User: What is the target?

Reply: It is a HicA family toxin from a type II toxin-antitoxin system of Candidatus Daviesbacteria, possibly a single domain of the protein.

User: The target sequence is: MVFMKCYGSKELVKCLLKLGFKPNNQNATSHQKYSAPDSCKIDLGDRNFVMVQTNRREFDPHARTRYKAEIKRLGFSESEILKCLK

The starting antibody Fv is: VH: QVQLVESGGGLVKPGGSLRLSCAASGFDFKYYGMTWIRQAPGQGLEWVSYIDLFGDDTYYADSVKGRFTISRDNAKNSLFLQMNSLRVEDTAVYYCARREYPPKFLVWGQGTTVTVSS VL: DIQMTQSPSSLSASVGDRVTITCRASQSIGTYLNWYQQKPGKAPKLLIYAASKLQSGVPSRFSGSGSGTDFTLTISSLQPEDFATYYCQQWDDDDTITFGQGTRLEIK

Where is the site?

Reply: It spans a helical stretch including K14, L17, K18 and L19, loop residues K22, P23 and S39, and K83 on another helix. Numbering is sequential along each chain; binder residues carry VH or VL, and the rest are the target's. All structures and binding effects here are computed, not measured. Each step mutates the template, meaning the best design so far.

User: VH Y31, in CDR-H1, packs against L17, K22 and P23. Does Y31P make the binder less effective?

Reply: Yes, far less in the prediction, and no reliable pose emerges. Proline probably cannot cover that patch as a broad ring does, and it constrains the backbone.

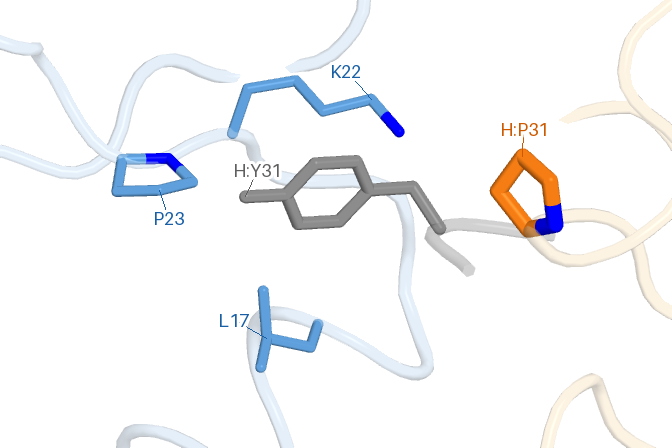
VH Y31P near L17, K22 and P23, with the old side chain gray, the new one orange and target residues blue. Each close-up shows one of several predicted models, with close polar atoms joined by dashes; the discussion ignores those that don't recur across predictions.

User: VH Y101, in CDR-H3, rests on L19 and makes a backbone hydrogen bond to S39. Does Y101N bind more tightly or more loosely?

Reply: More loosely, as modelled, with an uncertain pose. A small polar amide seems a poor partner for the leucine.

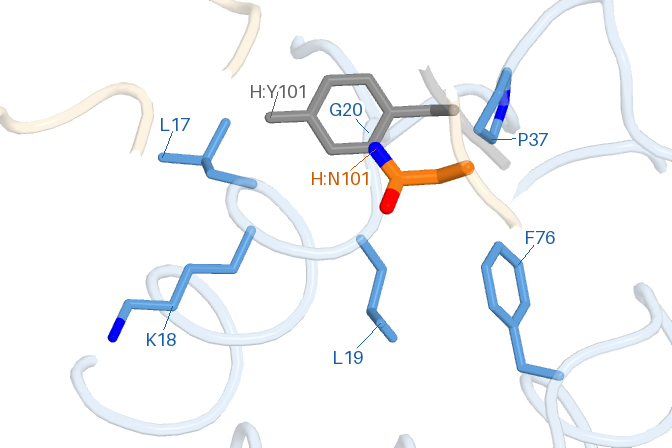
VH Y101N near L19, P37 and F76.

User: VH Y31 covers L17, K22 and P23, while VL D93, in CDR-L3, grazes K83. Is combining VH Y31D with VL D93Y neutral?

Reply: No, it is predicted to be very detrimental, leaving no dependable pose. Losing the VH Y31 ring may contribute, but neither mutation is isolated.

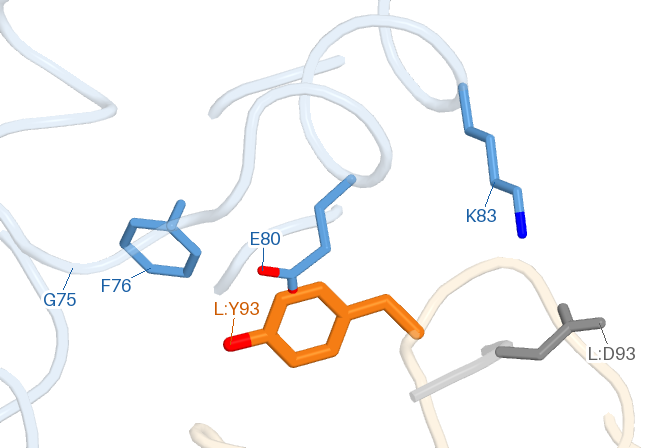
VL D93Y, laid onto the template's pose, near E80 and K83.

User: VH F54, in CDR-H2, lies against K14, L17 and K18. Does F54E weaken binding?

Reply: Yes, the predicted loss is large, and the binder cannot be placed confidently. Glutamate might seem to suit lysines, but their hydrocarbon stems and the leucine probably need a nonpolar partner.

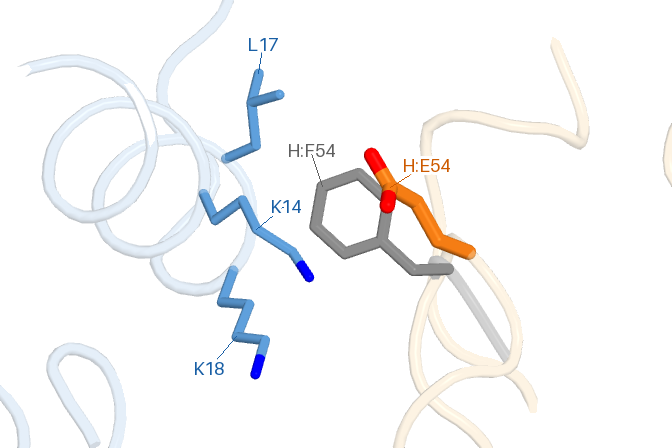
VH F54E, laid onto the template's pose, near K14, L17 and K18.

User: VH D52, also in CDR-H2, forms a salt bridge with K18. Is D52N tighter or looser?

Reply: Much looser by prediction, with no trustworthy pose. Asparagine keeps the size but drops the charge, suggesting that the salt bridge matters.

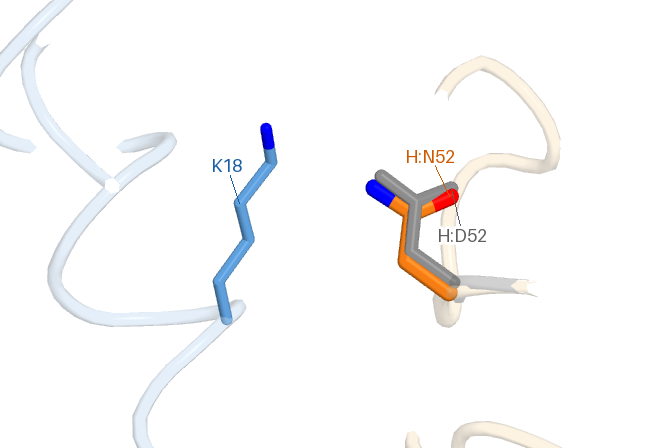
VH D52N, laid onto the template's pose, near K18.

User: Back at VH Y101, with its L19 and S39 contacts, is Y101F neutral?

Reply: Yes, predicted binding is about the same, so the template stays. Phenylalanine packs against L19, G20 and P37 and keeps the backbone bond to S39. Here the ring seems to matter more than the hydroxyl.

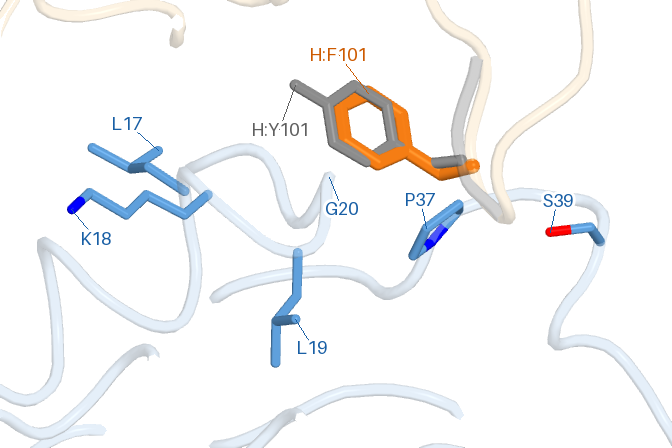
VH Y101F near L19, G20, P37 and S39.

User: Does Y31V, replacing the VH ring over L17, K22 and P23, make the binder less effective?

Reply: Yes, far less as computed, and the pose is unresolved. Valine is nonpolar but probably too short to span the patch.

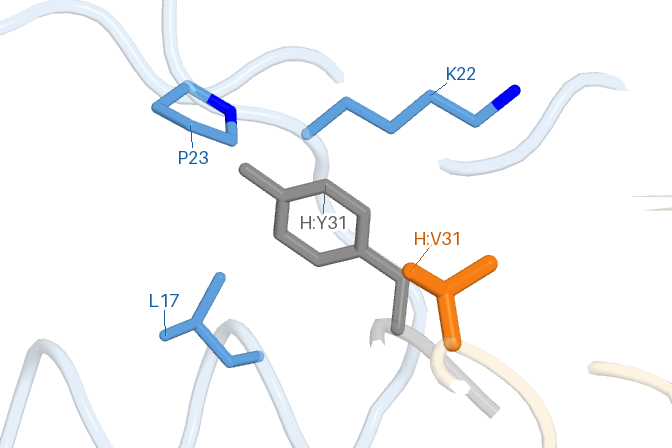
VH Y31V near L17, K22 and P23.

User: VL Y32, in CDR-L1, only brushes S77. Does Y32K tighten or loosen binding?

Reply: It is predicted to tighten it, and this variant becomes the template. The lysine makes no lasting target contact, while VL D93 now packs against E80 despite their shared negative charge. A nearby positive charge might ease that repulsion, but the contacts do not explain the gain.

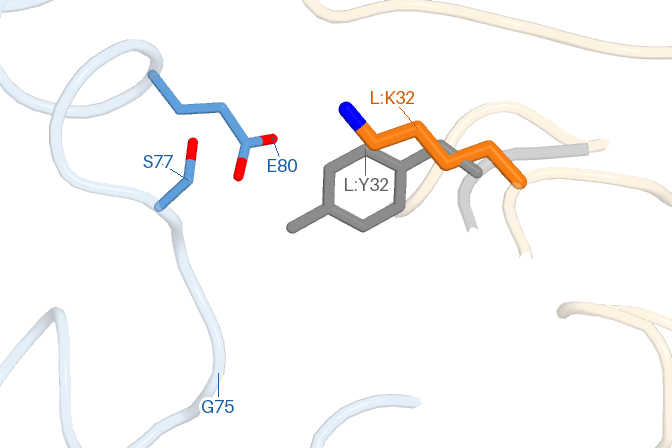
VL Y32K near G75, S77 and E80.

User: Is F54W neutral, where VH F54 meets K14, L17 and K18?

Reply: No, it is strongly detrimental in the model, and no convincing pose remains. With both glutamate and the bulkier tryptophan faring badly, this spot appears to need a nonpolar ring of phenylalanine's size.

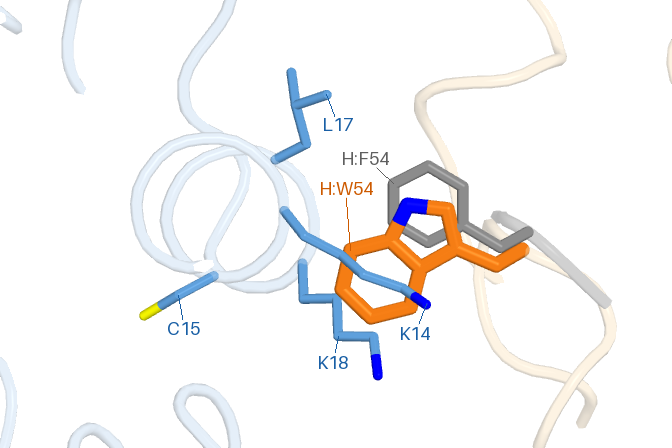
VH F54W, laid onto the template's pose, near K14, L17 and K18.

User: VH Y101 now touches L19, G20 and P37 and bonds to S39, which VH P102 grazes. Do Y101L and P102G together weaken binding?

Reply: Yes, the expected drop is large, and the placement becomes uncertain. Either the lost ring or a floppier loop could be responsible.

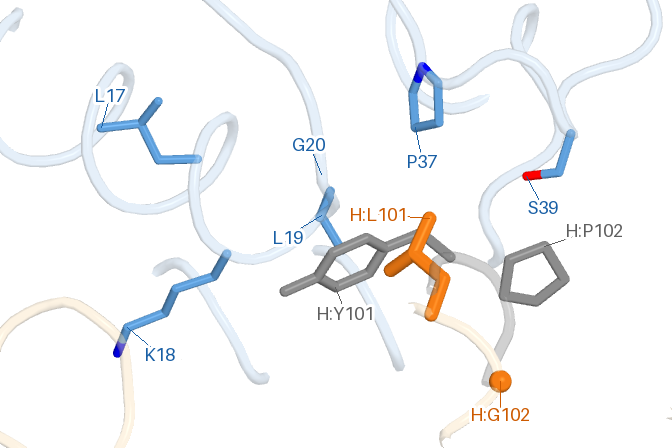
VH Y101L and P102G near L19, P37 and S39.

User: VH P103, in CDR-H3, has no consistent target contact. Is P103N tighter or looser?

Reply: Tighter, by prediction, so it joins the template. The asparagine also makes no steady contact, but VH Y101 gains packing against C40, and VL D93 stops packing against E80. Removing this proline may let the loop settle differently.

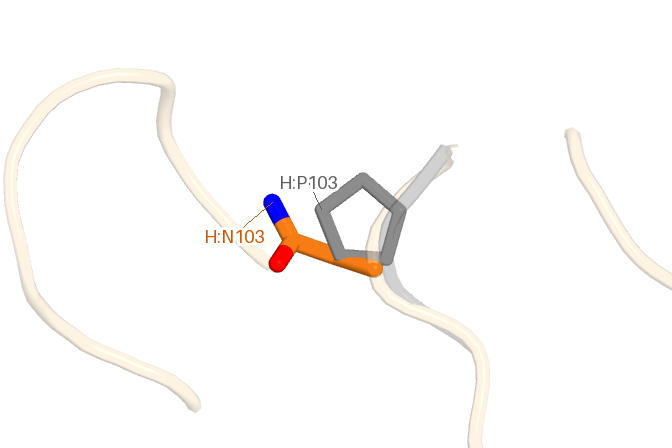
VH P103N, with no target residue close enough to draw.

User: VH L53, in CDR-H2, packs against L17 and K18. Is L53Y neutral?

Reply: No, it is computed to be very detrimental. The tyrosine touches K14, L17 and K18 and hydrogen-bonds to the K18 backbone, but the pose shifts. VH D52 trades K18 for K14, VH F54 leaves L17 and K18 for K10, and VH D56 pairs with K10. The larger side chain apparently pushes the loop out of register along the helix.

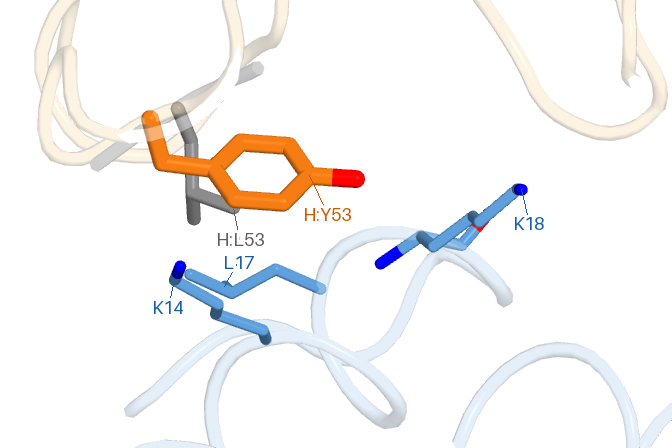
VH L53Y near K14, L17 and K18, with the template laid onto the new pose.

User: VH K104, in CDR-H3, just reaches S39. Does K104R make the binder less effective?

Reply: No, it is predicted to be about equally effective and is not kept. Arginine preserves the charge and likewise only skims S39.

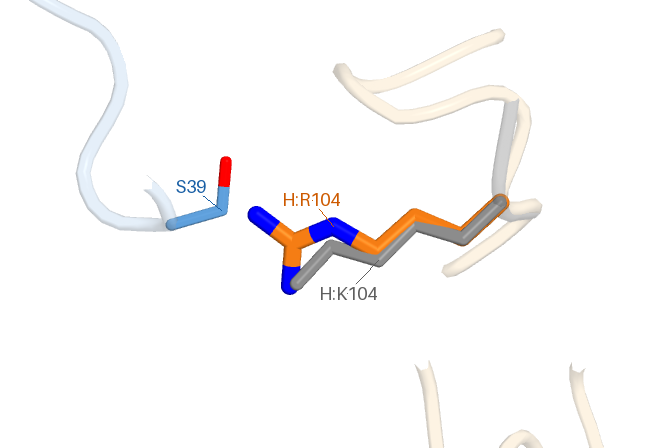
VH K104R near S39.

User: Its neighbor VH F105 makes no steady target contact. Is F105L tighter or looser?

Reply: Neither; modelled binding is similar, and the template is unchanged. Leucine also stays clear of the target.

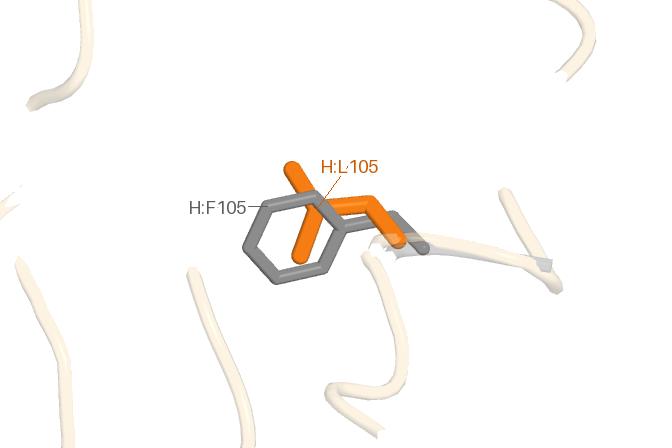
VH F105L, with no target residue close enough to draw.

User: With VH K104 grazing S39 and VH F105 out of contact, is pairing K104R with F105L neutral?

Reply: No, it is predicted to be beneficial, and both enter the template. VH R104 now forms a salt bridge with D38, although the acidic VH E100 also comes near D38. Neither mutation helps alone, so the smaller leucine may let the loop bring arginine into position.

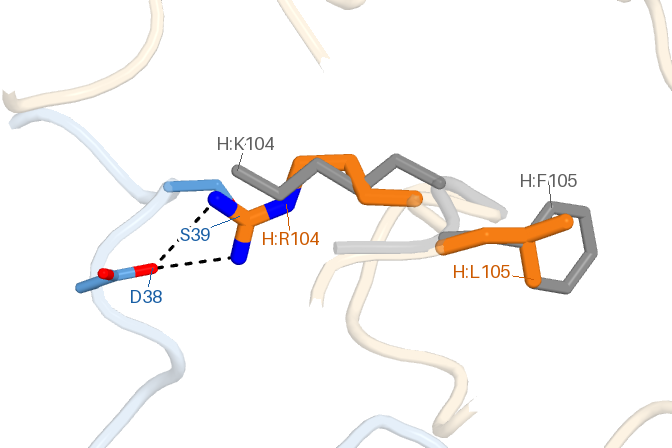
VH K104R and F105L near D38 and S39.

User: VH P102 lightly touches S39. Does P102N weaken binding?

Reply: Yes, greatly, according to the prediction. Asparagine hydrogen-bonds to S39, but VH Y101 loses its own backbone bond there and its packing against E80, which VL D93 approaches with like charge. This proline probably holds its neighbor in place.

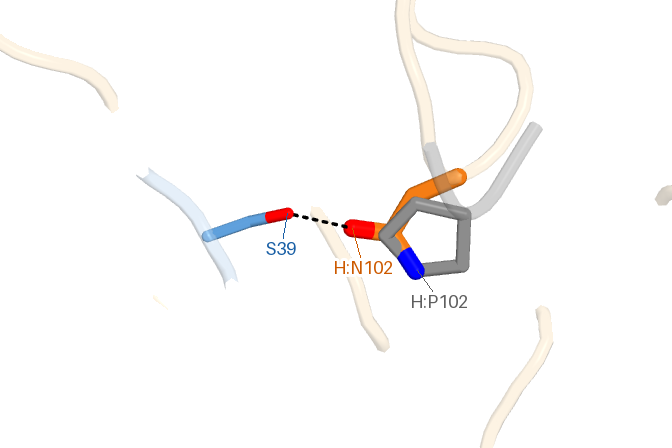
VH P102N near S39.

User: VH Y31 covers L17, K22 and P23, and VH P102 skims S39. Is Y31R with P102R tighter or looser?

Reply: Far looser, as computed. VH R31 only brushes L17 and P23, and VH R102 grazes G75. VH Y101 loses its hydrogen bonds to S39 and E80, while new ones from VH Y59 to K83 and VL D93 to S77 apparently fail to compensate. Either mutation could be responsible.

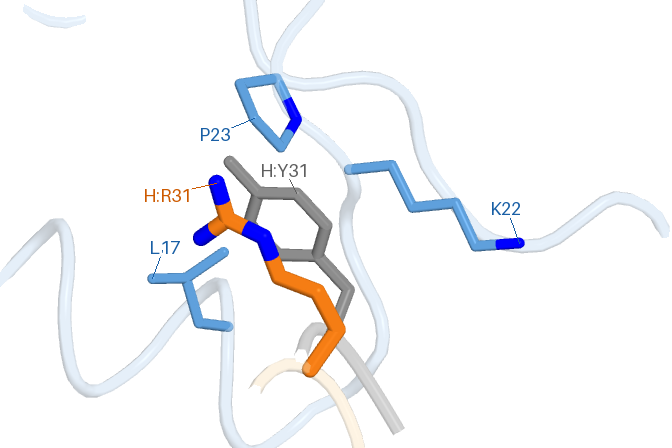
VH Y31R near L17, K22 and P23.

User: VH R104 pairs with D38. Is R104S neutral?

Reply: No, the predicted harm is large. Serine makes no lasting target contact, and VH E100 is no longer near D38. Relief from that repulsion seems not to repay the lost salt bridge.

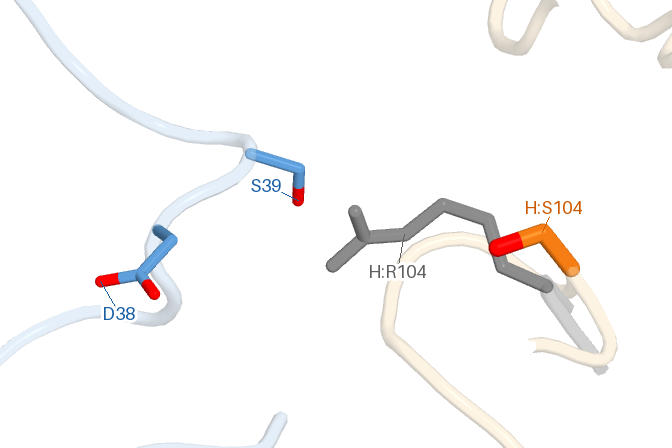
VH R104S near D38 and S39.

User: Which design is best overall?

Reply: The template carrying VL Y32K and VH P103N, K104R and F105L. It is predicted to bind far better than the start, with moderate confidence in its interface.

Its sequence is: VH: QVQLVESGGGLVKPGGSLRLSCAASGFDFKYYGMTWIRQAPGQGLEWVSYIDLFGDDTYYADSVKGRFTISRDNAKNSLFLQMNSLRVEDTAVYYCARREYPNRLLVWGQGTTVTVSS VL: DIQMTQSPSSLSASVGDRVTITCRASQSIGTKLNWYQQKPGKAPKLLIYAASKLQSGVPSRFSGSGSGTDFTLTISSLQPEDFATYYCQQWDDDDTITFGQGTRLEIK

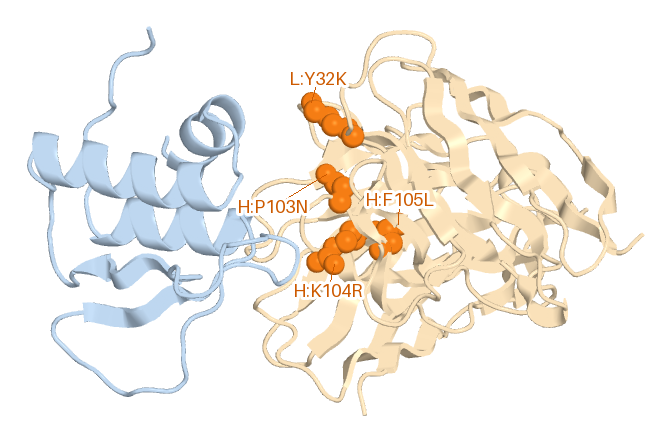
The final complex, with the target pale blue, the binder pale orange and the side chains that differ from the start as orange spheres.

User: What does this target want from a binder?

Reply: The predictions favor closely fitted nonpolar side chains around L17: a broad ring at VH Y31, leucine at VH L53 and phenylalanine at VH F54. Acids flank them, with VH D52 and VH D57 pairing with K18 and VH D56 with K14, though only VH D52 is tested.

In CDR-H3, they favor an aromatic ring at VH Y101, which finally packs against P37, F76 and E80 and hydrogen-bonds to S39 and E80. They also favor proline at VH 102, asparagine at VH 103, and arginine at VH 104 facing D38, supported by leucine at VH 105. Lysine is preferred at VL 32, without a clear contact to explain it.

They argue against shrinking VH Y31, enlarging VH L53 or VH F54, making VH F54 or VH Y101 strongly polar, removing the charge at VH D52 or VH R104, and gaining a hydrogen bond at the cost of displacing established contacts.